# Designing a minibinder against ribonuclease P subunit p14

The target is ribonuclease P protein subunit p14 from Gadoidei.

Target sequence: MQPAIFERVVVKNSPVYQYMKVSLVLEHVQTKLTAVELKHLITTGLKSLYGEVGAAFPFDLLTFEEDTLTAVLRVYSRGLVRLWSSLTLLGFFQQQRCAFRVLQVSPYLLSLTGNSRDLTLD

Starting minibinder: GGGDEEIEIPTYRLDLGSRGTVYLIMMRADDDDDDEEERELVAILKDADGKVIKAKVPYEDSEDYPDFESEEEIEAYMLDFAEEAEAEAAAN

In silico complex, binder last:
């Protein structure tokens, strides 16, 4: 049996918000998805995991690049696990398989404006 | 504590091959000396096709909320969760 894969993300003590850079991987790479559809998909995951309370859970879709299916989300710090778990739960978009990848989490939006490799200095 | 004002969000993935994959996501207080501690845990089992079999959100005050002291205990919890979810799925 393979050992569990342990990934640890440490988020610095920060103001009210955390910013999460994510990408959506689709089984059919030519599928187009709008920002509205992405936000609805994420909300569906929150509702599936937390019920109607989850559906009312606030998060913001700050940016969405339709060509790469890459987004920056903003959420209250205490809601980060709820958002992350809902993304992990999601596996289908319009009956095709999908997966979210969490690329970076930061209390600072500027640390997400490039890719994670471009944000090496404070 | 460490003196850093950081929030830890450990994520764990246990690959069970054809049985699927277990995910565990949790948030723990950065400082455990005193003060109010807030913890949240979510466990998810997906089958090999990515379909969710079961998701569980134990509350901190619940008798079902785990208190892990090692990574071995985390793995055992994830295995127990998978077995429970599989047994429930097979019963239906």
């Amino acid at each position: 049996m393979q050992p569990a894969i342990f990934e640890r993300v440490v988020v610095k003590n920060s103001p009210v918000y955390q910013y999460m850079k994510v990408s959506l991987v689709l089984e059919h790479v030519q599928t187009k998805l709008t920002a509205v559809e992405l936000k609805h998909l994420i909300t569906t995951g929150l509702k599936s995991l937390y019920g109607e309370v989850g559906a009312a859970f606030p998060f913001d879709l700050l940016t969405f690049e339709e060509d790469t299916l890459t987004a920056v989300l903003r959420v209250y710090s205490r809601g980060l696990v709820r958002l992350w778990s809902s993304l992990t739960l999601l596996g289908f978009f319009q009956q095709q398989r999908c997966a979210f990848r969490v690329l970076q989490v930061s209390p600072y939006l500027l640390s997400l404006t490039g890719n994670s490799r471009d944000l090496t200095l404070d | 504590g460490g003196g850093d004002e950081e929030i830890e969000i450990p994520t764990y993935r246990l690959d069970l091959g054809s049985r699927g994959t277990v995910y565990l996501i949790m948030m723990r207080a950065d400082d455990d000396d005193d003060d109010e501690e807030e913890r949240e845990l979510v466990a998810i089992l997906k089958d090999a096709d990515g379909k969710v079999i079961k998701a569980k959100v134990p509350y901190e005050d619940s008798e079902d909320y785990p208190d892990f002291e090692s990574e071995e205990e985390i793995e055992a919890y994830m295995l127990d969760f998978a077995e429970e979810a599989e047994a429930e799925a097979a019963a239906n």

Every structure and binding effect described here is computed, not measured.

## The binder's first two strands

Q: Is predicted binding gained or reduced with R13E, M27F and K51A?

A: Neither; it's essentially unchanged, so the starting design stays. The binder's Glu13 keeps a backbone hydrogen bond to target Ile5 but loses arginine's packing there. Its Phe27 rests on target Val81 as methionine did, and loop position 51 only grazes the target either way.

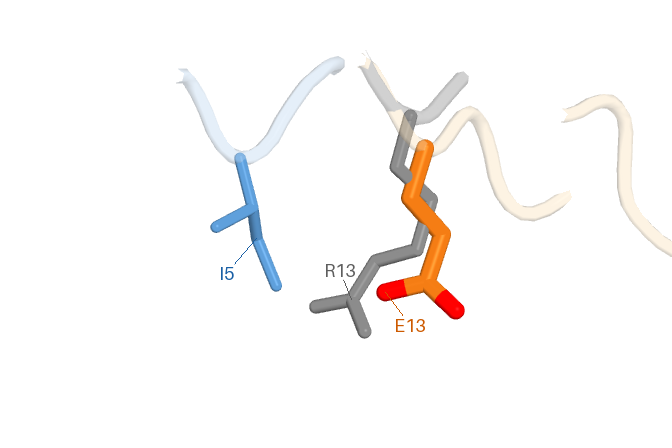
R13E beside target Ile5, with the old side chain gray, the new one orange and the target blue. Throughout, dashed lines are the polar contacts of just the one model drawn; only those that persist from model to model count as bonds in the text.

Q: Does R13E alone reduce predicted binding?

A: No, it increases it, making this the best design so far. On the binder's first strand, Glu13 gives up packing on target Ile5, and its backbone hydrogen bond moves to target Ala4. These contacts don't explain the gain, but the comparison suggests that M27F, K51A or both offset it earlier.

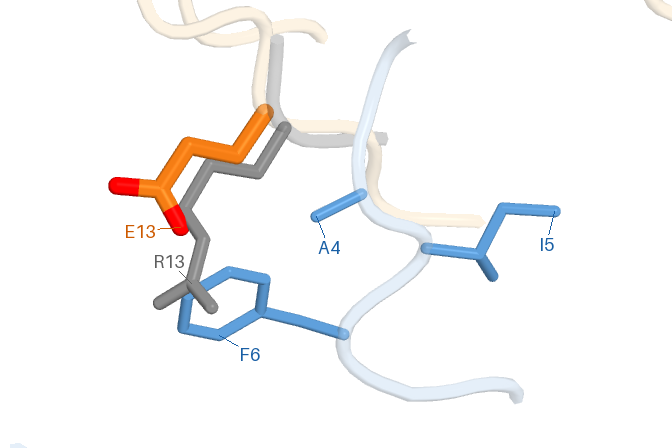
R13E with target Ala4, Ile5 and Phe6.

Q: Is the I25F variant predicted to bind more strongly?

A: Yes, much more strongly, and the edit is kept. From the binder's second strand, Ile25 lay against the target's helical residues Trp84, Ser85 and Thr88. Phe25 holds all three and also reaches Val81, so the broader ring probably covers this surface better. Elsewhere, binder Glu5 gains a salt bridge to target Arg78, while binder Asp49 loses one to target Arg97.

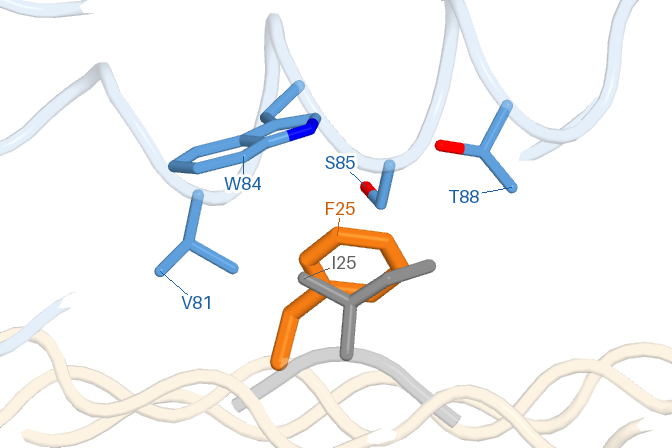
I25F against target Val81, Trp84, Ser85 and Thr88.

## The third strand and the rim

Q: With L16F, E40S and E71W, is the variant a stronger or weaker predicted binder than the best design so far?

A: A weaker one, and it is dropped. Glu40, on the binder's third strand, made a hydrogen bond to target Tyr50 and a salt bridge to target Arg82. Short, uncharged serine makes neither. That loss may outweigh the new packing of binder Phe16 and Trp71 on target Met1 and Pro3.

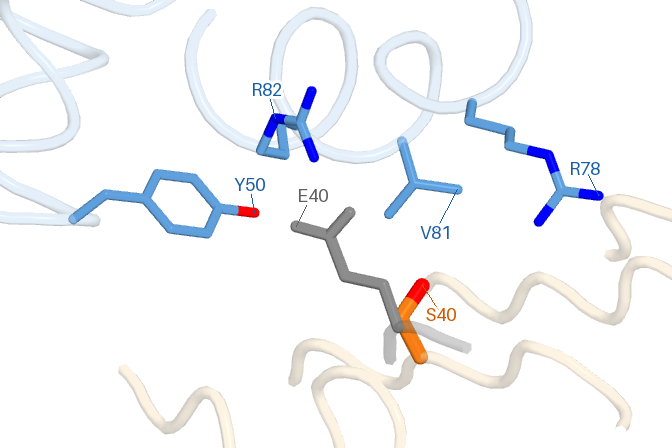
E40S near target Tyr50, Arg78, Val81 and Arg82.

Q: How does predicted affinity change with E13Y, L16K and K51Q?

A: It falls, so none is kept. The binder's Tyr13 skims the target as glutamate did, Lys16 loses a faint contact with target Met1, and Gln51 gains packing on target Phe92. These small shifts offer no clear cause.

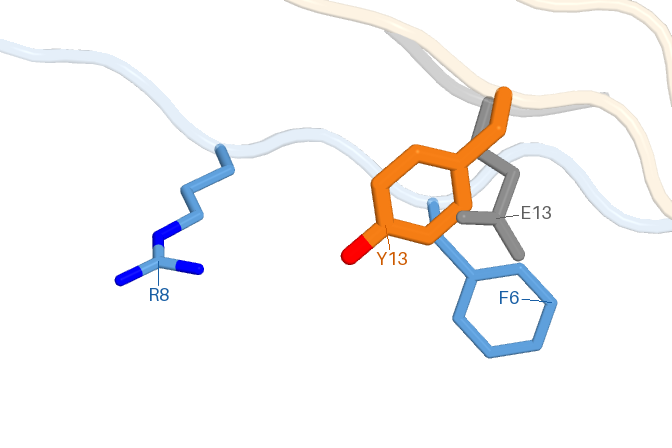
E13Y near target Phe6 and Arg8.

Q: What impact does G2P have on modelled binding strength?

A: Essentially none, and glycine stays. Neither residue makes lasting target contact from this loop at the start of the binder, so proline's rigidity seems to have little to act on.

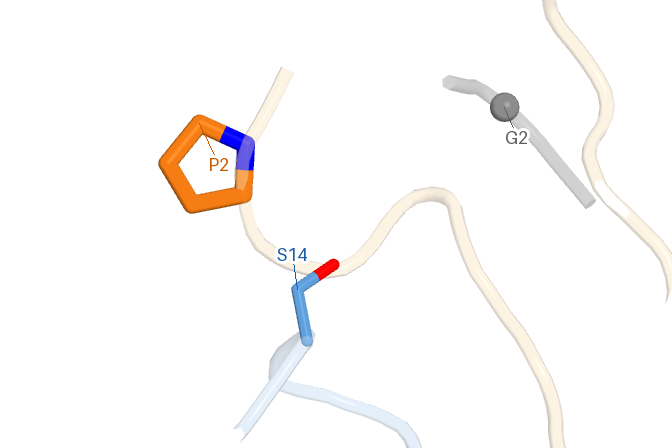
G2P near target Ser14, with the old binder laid onto the new pose.

Q: Is predicted binding gained or reduced with E40W?

A: Sharply reduced, so glutamate stays. The binder's Trp40 packs on target Tyr50 but gives up the hydrogen bond to it, the packing on target Val81 and Arg82, and the Arg82 salt bridge. This lone edit suggests that bulk cannot replace a well-placed negative charge here.

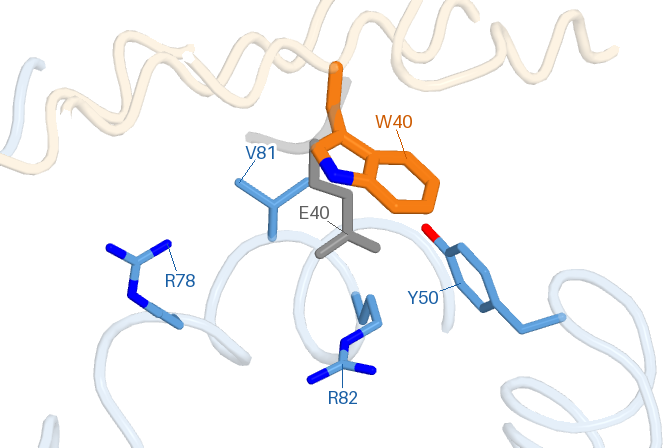
E40W among target Tyr50, Arg78, Val81 and Arg82.

## Along the paired strands

Q: Do I7A, E8A and F25Y reduce predicted binding?

A: Yes, severely, and the variant is discarded. No reliable bound arrangement emerges, so its contacts can't be read. The edits trim two side chains on the binder's first strand and add a hydroxyl to the ring that lay on the target helix. Their effects can't be separated.

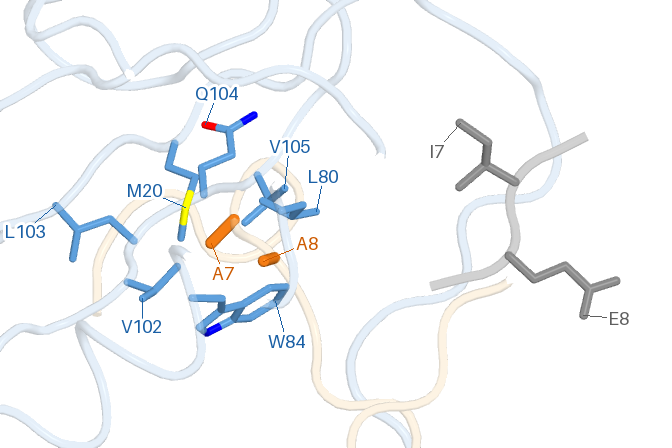
I7A and E8A, with the variant laid onto the earlier design's pose, near target residues including Met20, Leu80 and Trp84.

Q: Is the variant with E8L, L14Q and K51P predicted to bind more strongly?

A: No, far more weakly, and it is set aside. The binder's Leu8 only brushes target Arg8, Val9 and Val10, Gln14 loses leucine's light touch on target Pro3 and Ala4, and Pro51 stays peripheral. Binder Glu5 also stops packing on target Ser14. Such modest changes don't account for so large a drop.

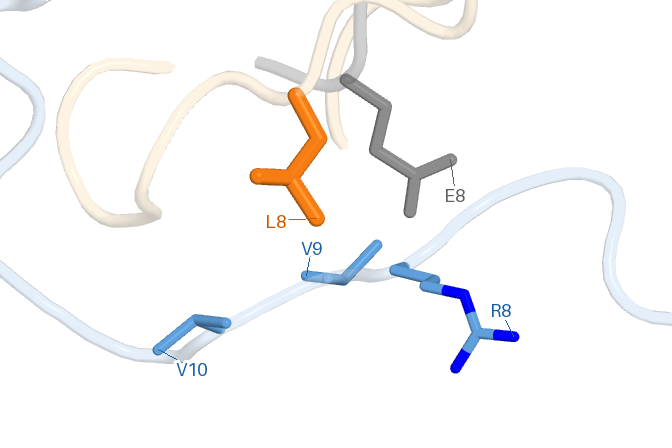
E8L beside target Arg8, Val9 and Val10, with the old binder laid onto the new pose.

Q: Do E5A, Y12K and E40K make a stronger or weaker predicted binder?

A: A much weaker one, which is not kept. All three binder positions lose their contacts and the pose shifts. Gone are Glu5's salt bridge to target Arg78, Tyr12's packing on target Ile5, and Glu40's bonds to target Tyr50 and Arg82. Removing two acids and bringing lysine toward an arginine-bearing surface plausibly spoils the charge match.

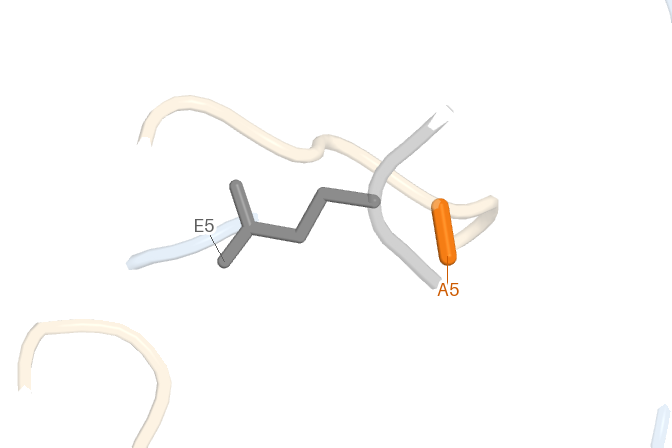
E5A, with the old binder laid onto the new pose and no target residue close enough to draw.

Q: What happens to predicted affinity with P10D and T11I?

A: It rises, and both edits join the best design so far. The binder's Pro10 hardly met the target, whereas Asp10 packs on target Phe6 and forms a salt bridge with target Arg8. Binder Ile11 keeps threonine's packing on target Trp84 and adds a backbone hydrogen bond to target Glu7. Isoleucine suits strands and proline generally doesn't, so better strand pairing may contribute alongside the charge.

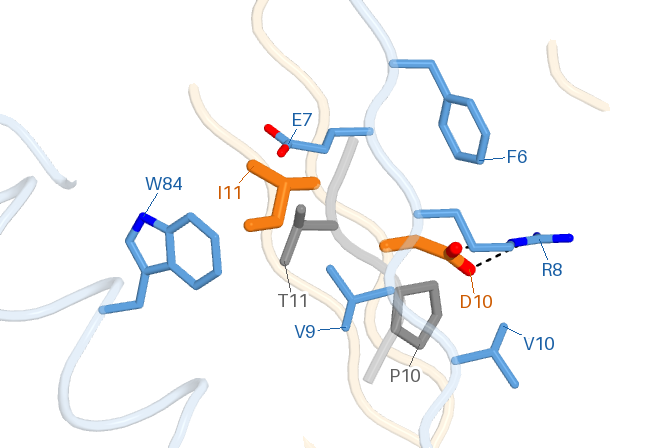
P10D and T11I beside target Phe6 through Val10 and Trp84.

## The sheet facing the target helix

Q: How does E40Y affect modelled binding strength?

A: It decreases, and glutamate is retained. The binder's Tyr40 packs on and hydrogen-bonds to target Arg82, but loses the salt bridge and the contacts with target Tyr50 and Val81. A neutral hydroxyl appears to be an incomplete substitute for the carboxylate.

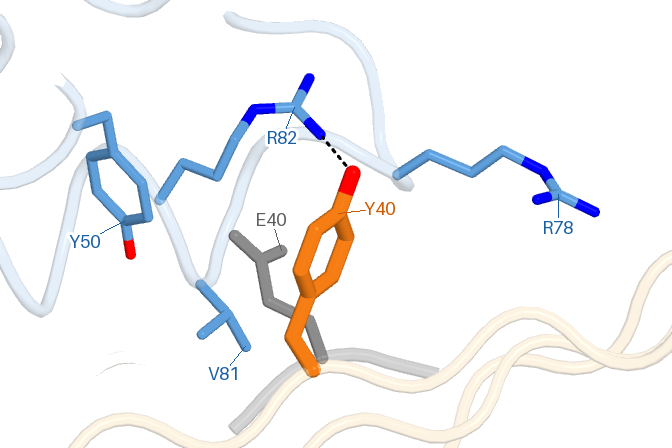
E40Y with target Tyr50, Arg78, Val81 and Arg82.

Q: Is predicted binding gained or reduced with M26P?

A: Greatly reduced, so methionine stays. The binder's Met26 only grazed target Val81, and proline makes no lasting contact. Binder Ile7 and Glu40 also lose packing on target Arg78 and Arg82, respectively. Proline lacks a backbone hydrogen-bond donor and probably distorts the second strand, unsettling the sheet around it.

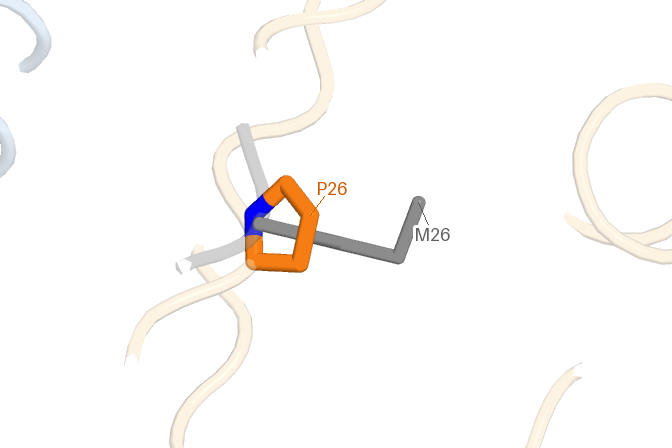
M26P, with no target residue close enough to draw.

## The ends of the paired strands

Q: Do E6D, A29I and D30Y reduce predicted binding?

A: No, they increase it, and all three are carried forward. The binder's Glu6 packed on target Val10, while the shorter Asp6 lies against target Lys12 and hydrogen-bonds to the backbone of target Asn13. Binder Ile29 packs on target Arg78, which alanine scarcely reached, and position 30 stays out of contact. Either new fit could contribute.

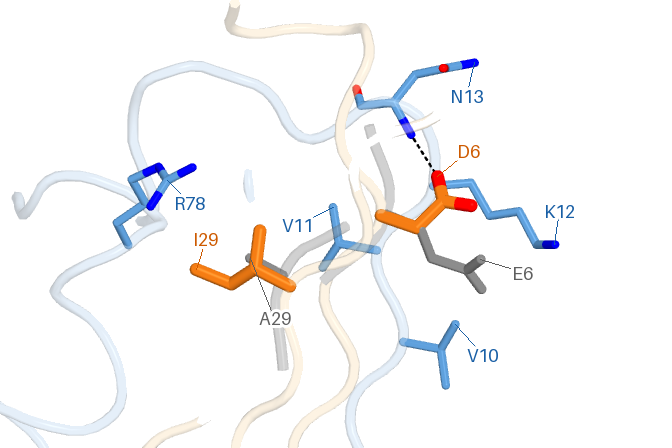
E6D and A29I with target Val10, Val11, Lys12, Asn13 and Arg78.

Q: Is the variant with Y12W, P58F and D67E predicted to bind more strongly?

A: Yes, and it becomes the best design so far. The binder's larger Trp12 keeps tyrosine's packing on target Phe6 and extends to target Ala4. Positions 58 and 67 have no regular target contact before or after, though binder Tyr59 now packs on target Tyr50 and binder Glu37 pairs with target Arg78. The benefit could therefore be indirect.

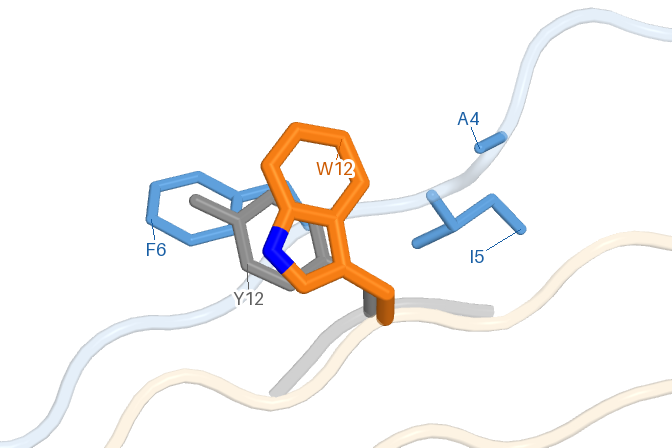
Y12W beside target Ala4, Ile5 and Phe6.

Q: Do I7L, I11V and F25N make a stronger or weaker predicted binder?

A: Neither; it is comparable, and the edits are not kept. The binder's Leu7 and Val11 preserve their backbone bonds. Leu7 packs on target Gln18 instead of Ser14 and Ser77, while Val11 still meets target Trp84. Binder Asn25 trades the ring's packing for a hydrogen bond to target Ser85, and binder Ile9 gains contact with Trp84. These changes may compensate, so a ring at 25 is apparently not essential in this setting.

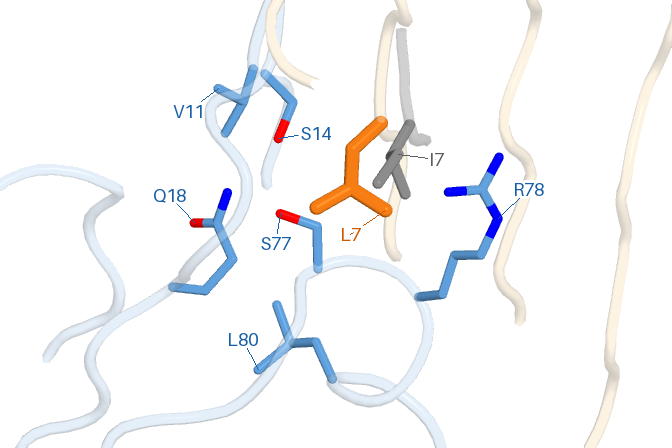
I7L among target Val11, Ser14, Gln18, Ser77, Arg78 and Leu80.

Q: How does predicted affinity respond to I11F, E13V and Y59I?

A: It falls, and the variant is dropped. Binder positions 11 and 13 keep their backbone bonds, but Phe11 loses isoleucine's packing on target Trp84, and binder Ile59 loses tyrosine's on target Tyr50. Either loss could matter. Threonine, isoleucine and valine all reach Trp84 from position 11, suggesting a preference for compact, branched side chains.

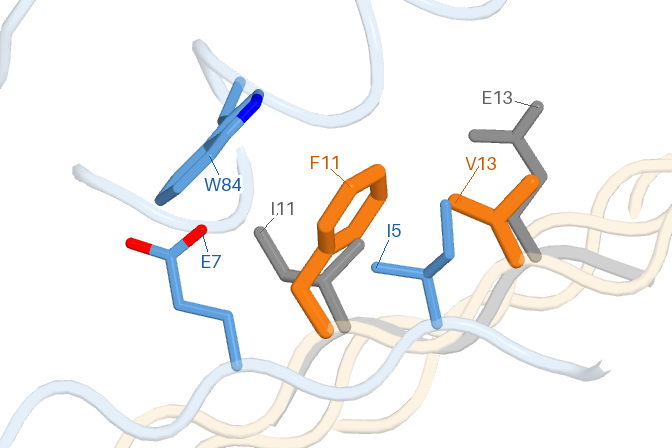
I11F and E13V with target Ile5, Glu7 and Trp84.

Q: What impact do G2P and W12Y have on modelled binding strength?

A: It is essentially unaffected, so neither is adopted. The binder's Pro2 stays marginal, and Tyr12 keeps target Phe6 while losing Ala4. Since G2P alone was neutral earlier, tryptophan's extra reach probably adds little.

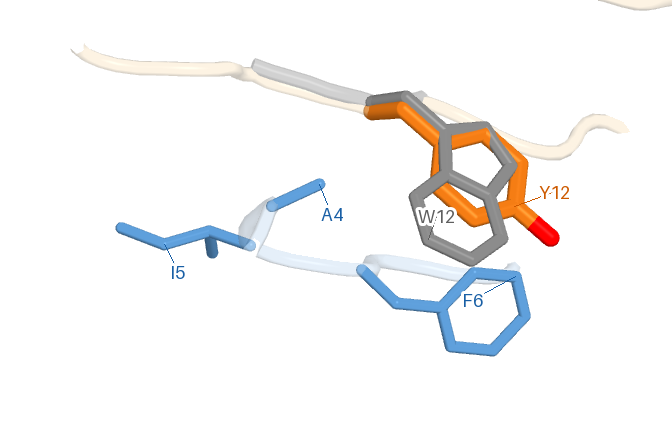
W12Y beside target Ala4, Ile5 and Phe6.

## What this target wants from a binder

The best design overall carries E6D, P10D, T11I, Y12W, R13E, I25F, A29I, D30Y, P58F and D67E. It has a confidently modelled interface and is predicted to bind far better than the starting design.

Final sequence: GGGDEDIEIDIWELDLGSRGTVYLFMMRIYDDDDDEEERELVAILKDADGKVIKAKVFYEDSEDYPEFESEEEIEAYMLDFAEEAEAEAAAN

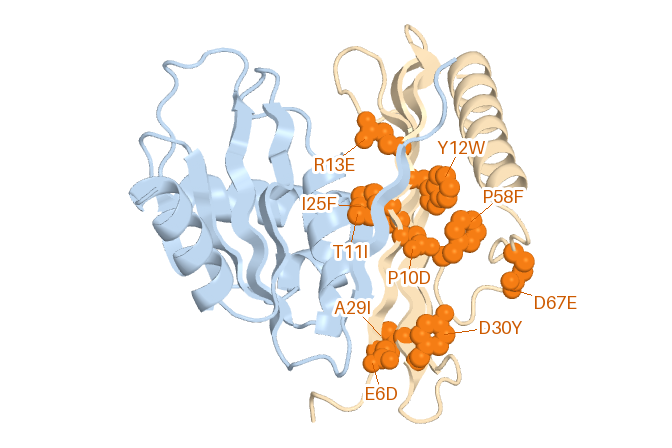
The final complex, with the target pale blue, the binder pale orange and side chains that differ from the start as orange spheres.

The predictions favor a binder strand that extends the target's sheet, with binder positions 7, 9, 11 and 13 pairing through the backbone with target Val11, Val9, Glu7 and Ile5. On that strand they favor a compact, branched side chain at 11 against target Trp84, either tyrosine or tryptophan at 12 against target Phe6, and glutamate over arginine at 13.

Over the target's helical face, the favored design places nonpolar side chains at binder positions 9, 25, 27, 42 and 44. Phenylalanine clearly improves on isoleucine at 25, although asparagine is tolerated alongside other edits.

Acids meet the target's basic residues: binder Glu8 and Asp10 pair with Arg8, Asp6 with Lys12, and Glu5, Glu37 and Glu38 with Arg78. The best supported is binder Glu40, which links target Tyr50 and Arg82, since every variant replacing it is predicted to bind more weakly. The predictions argue against losing that carboxylate, stripping acids from the arginine-facing surface, or putting proline in the second strand at 26.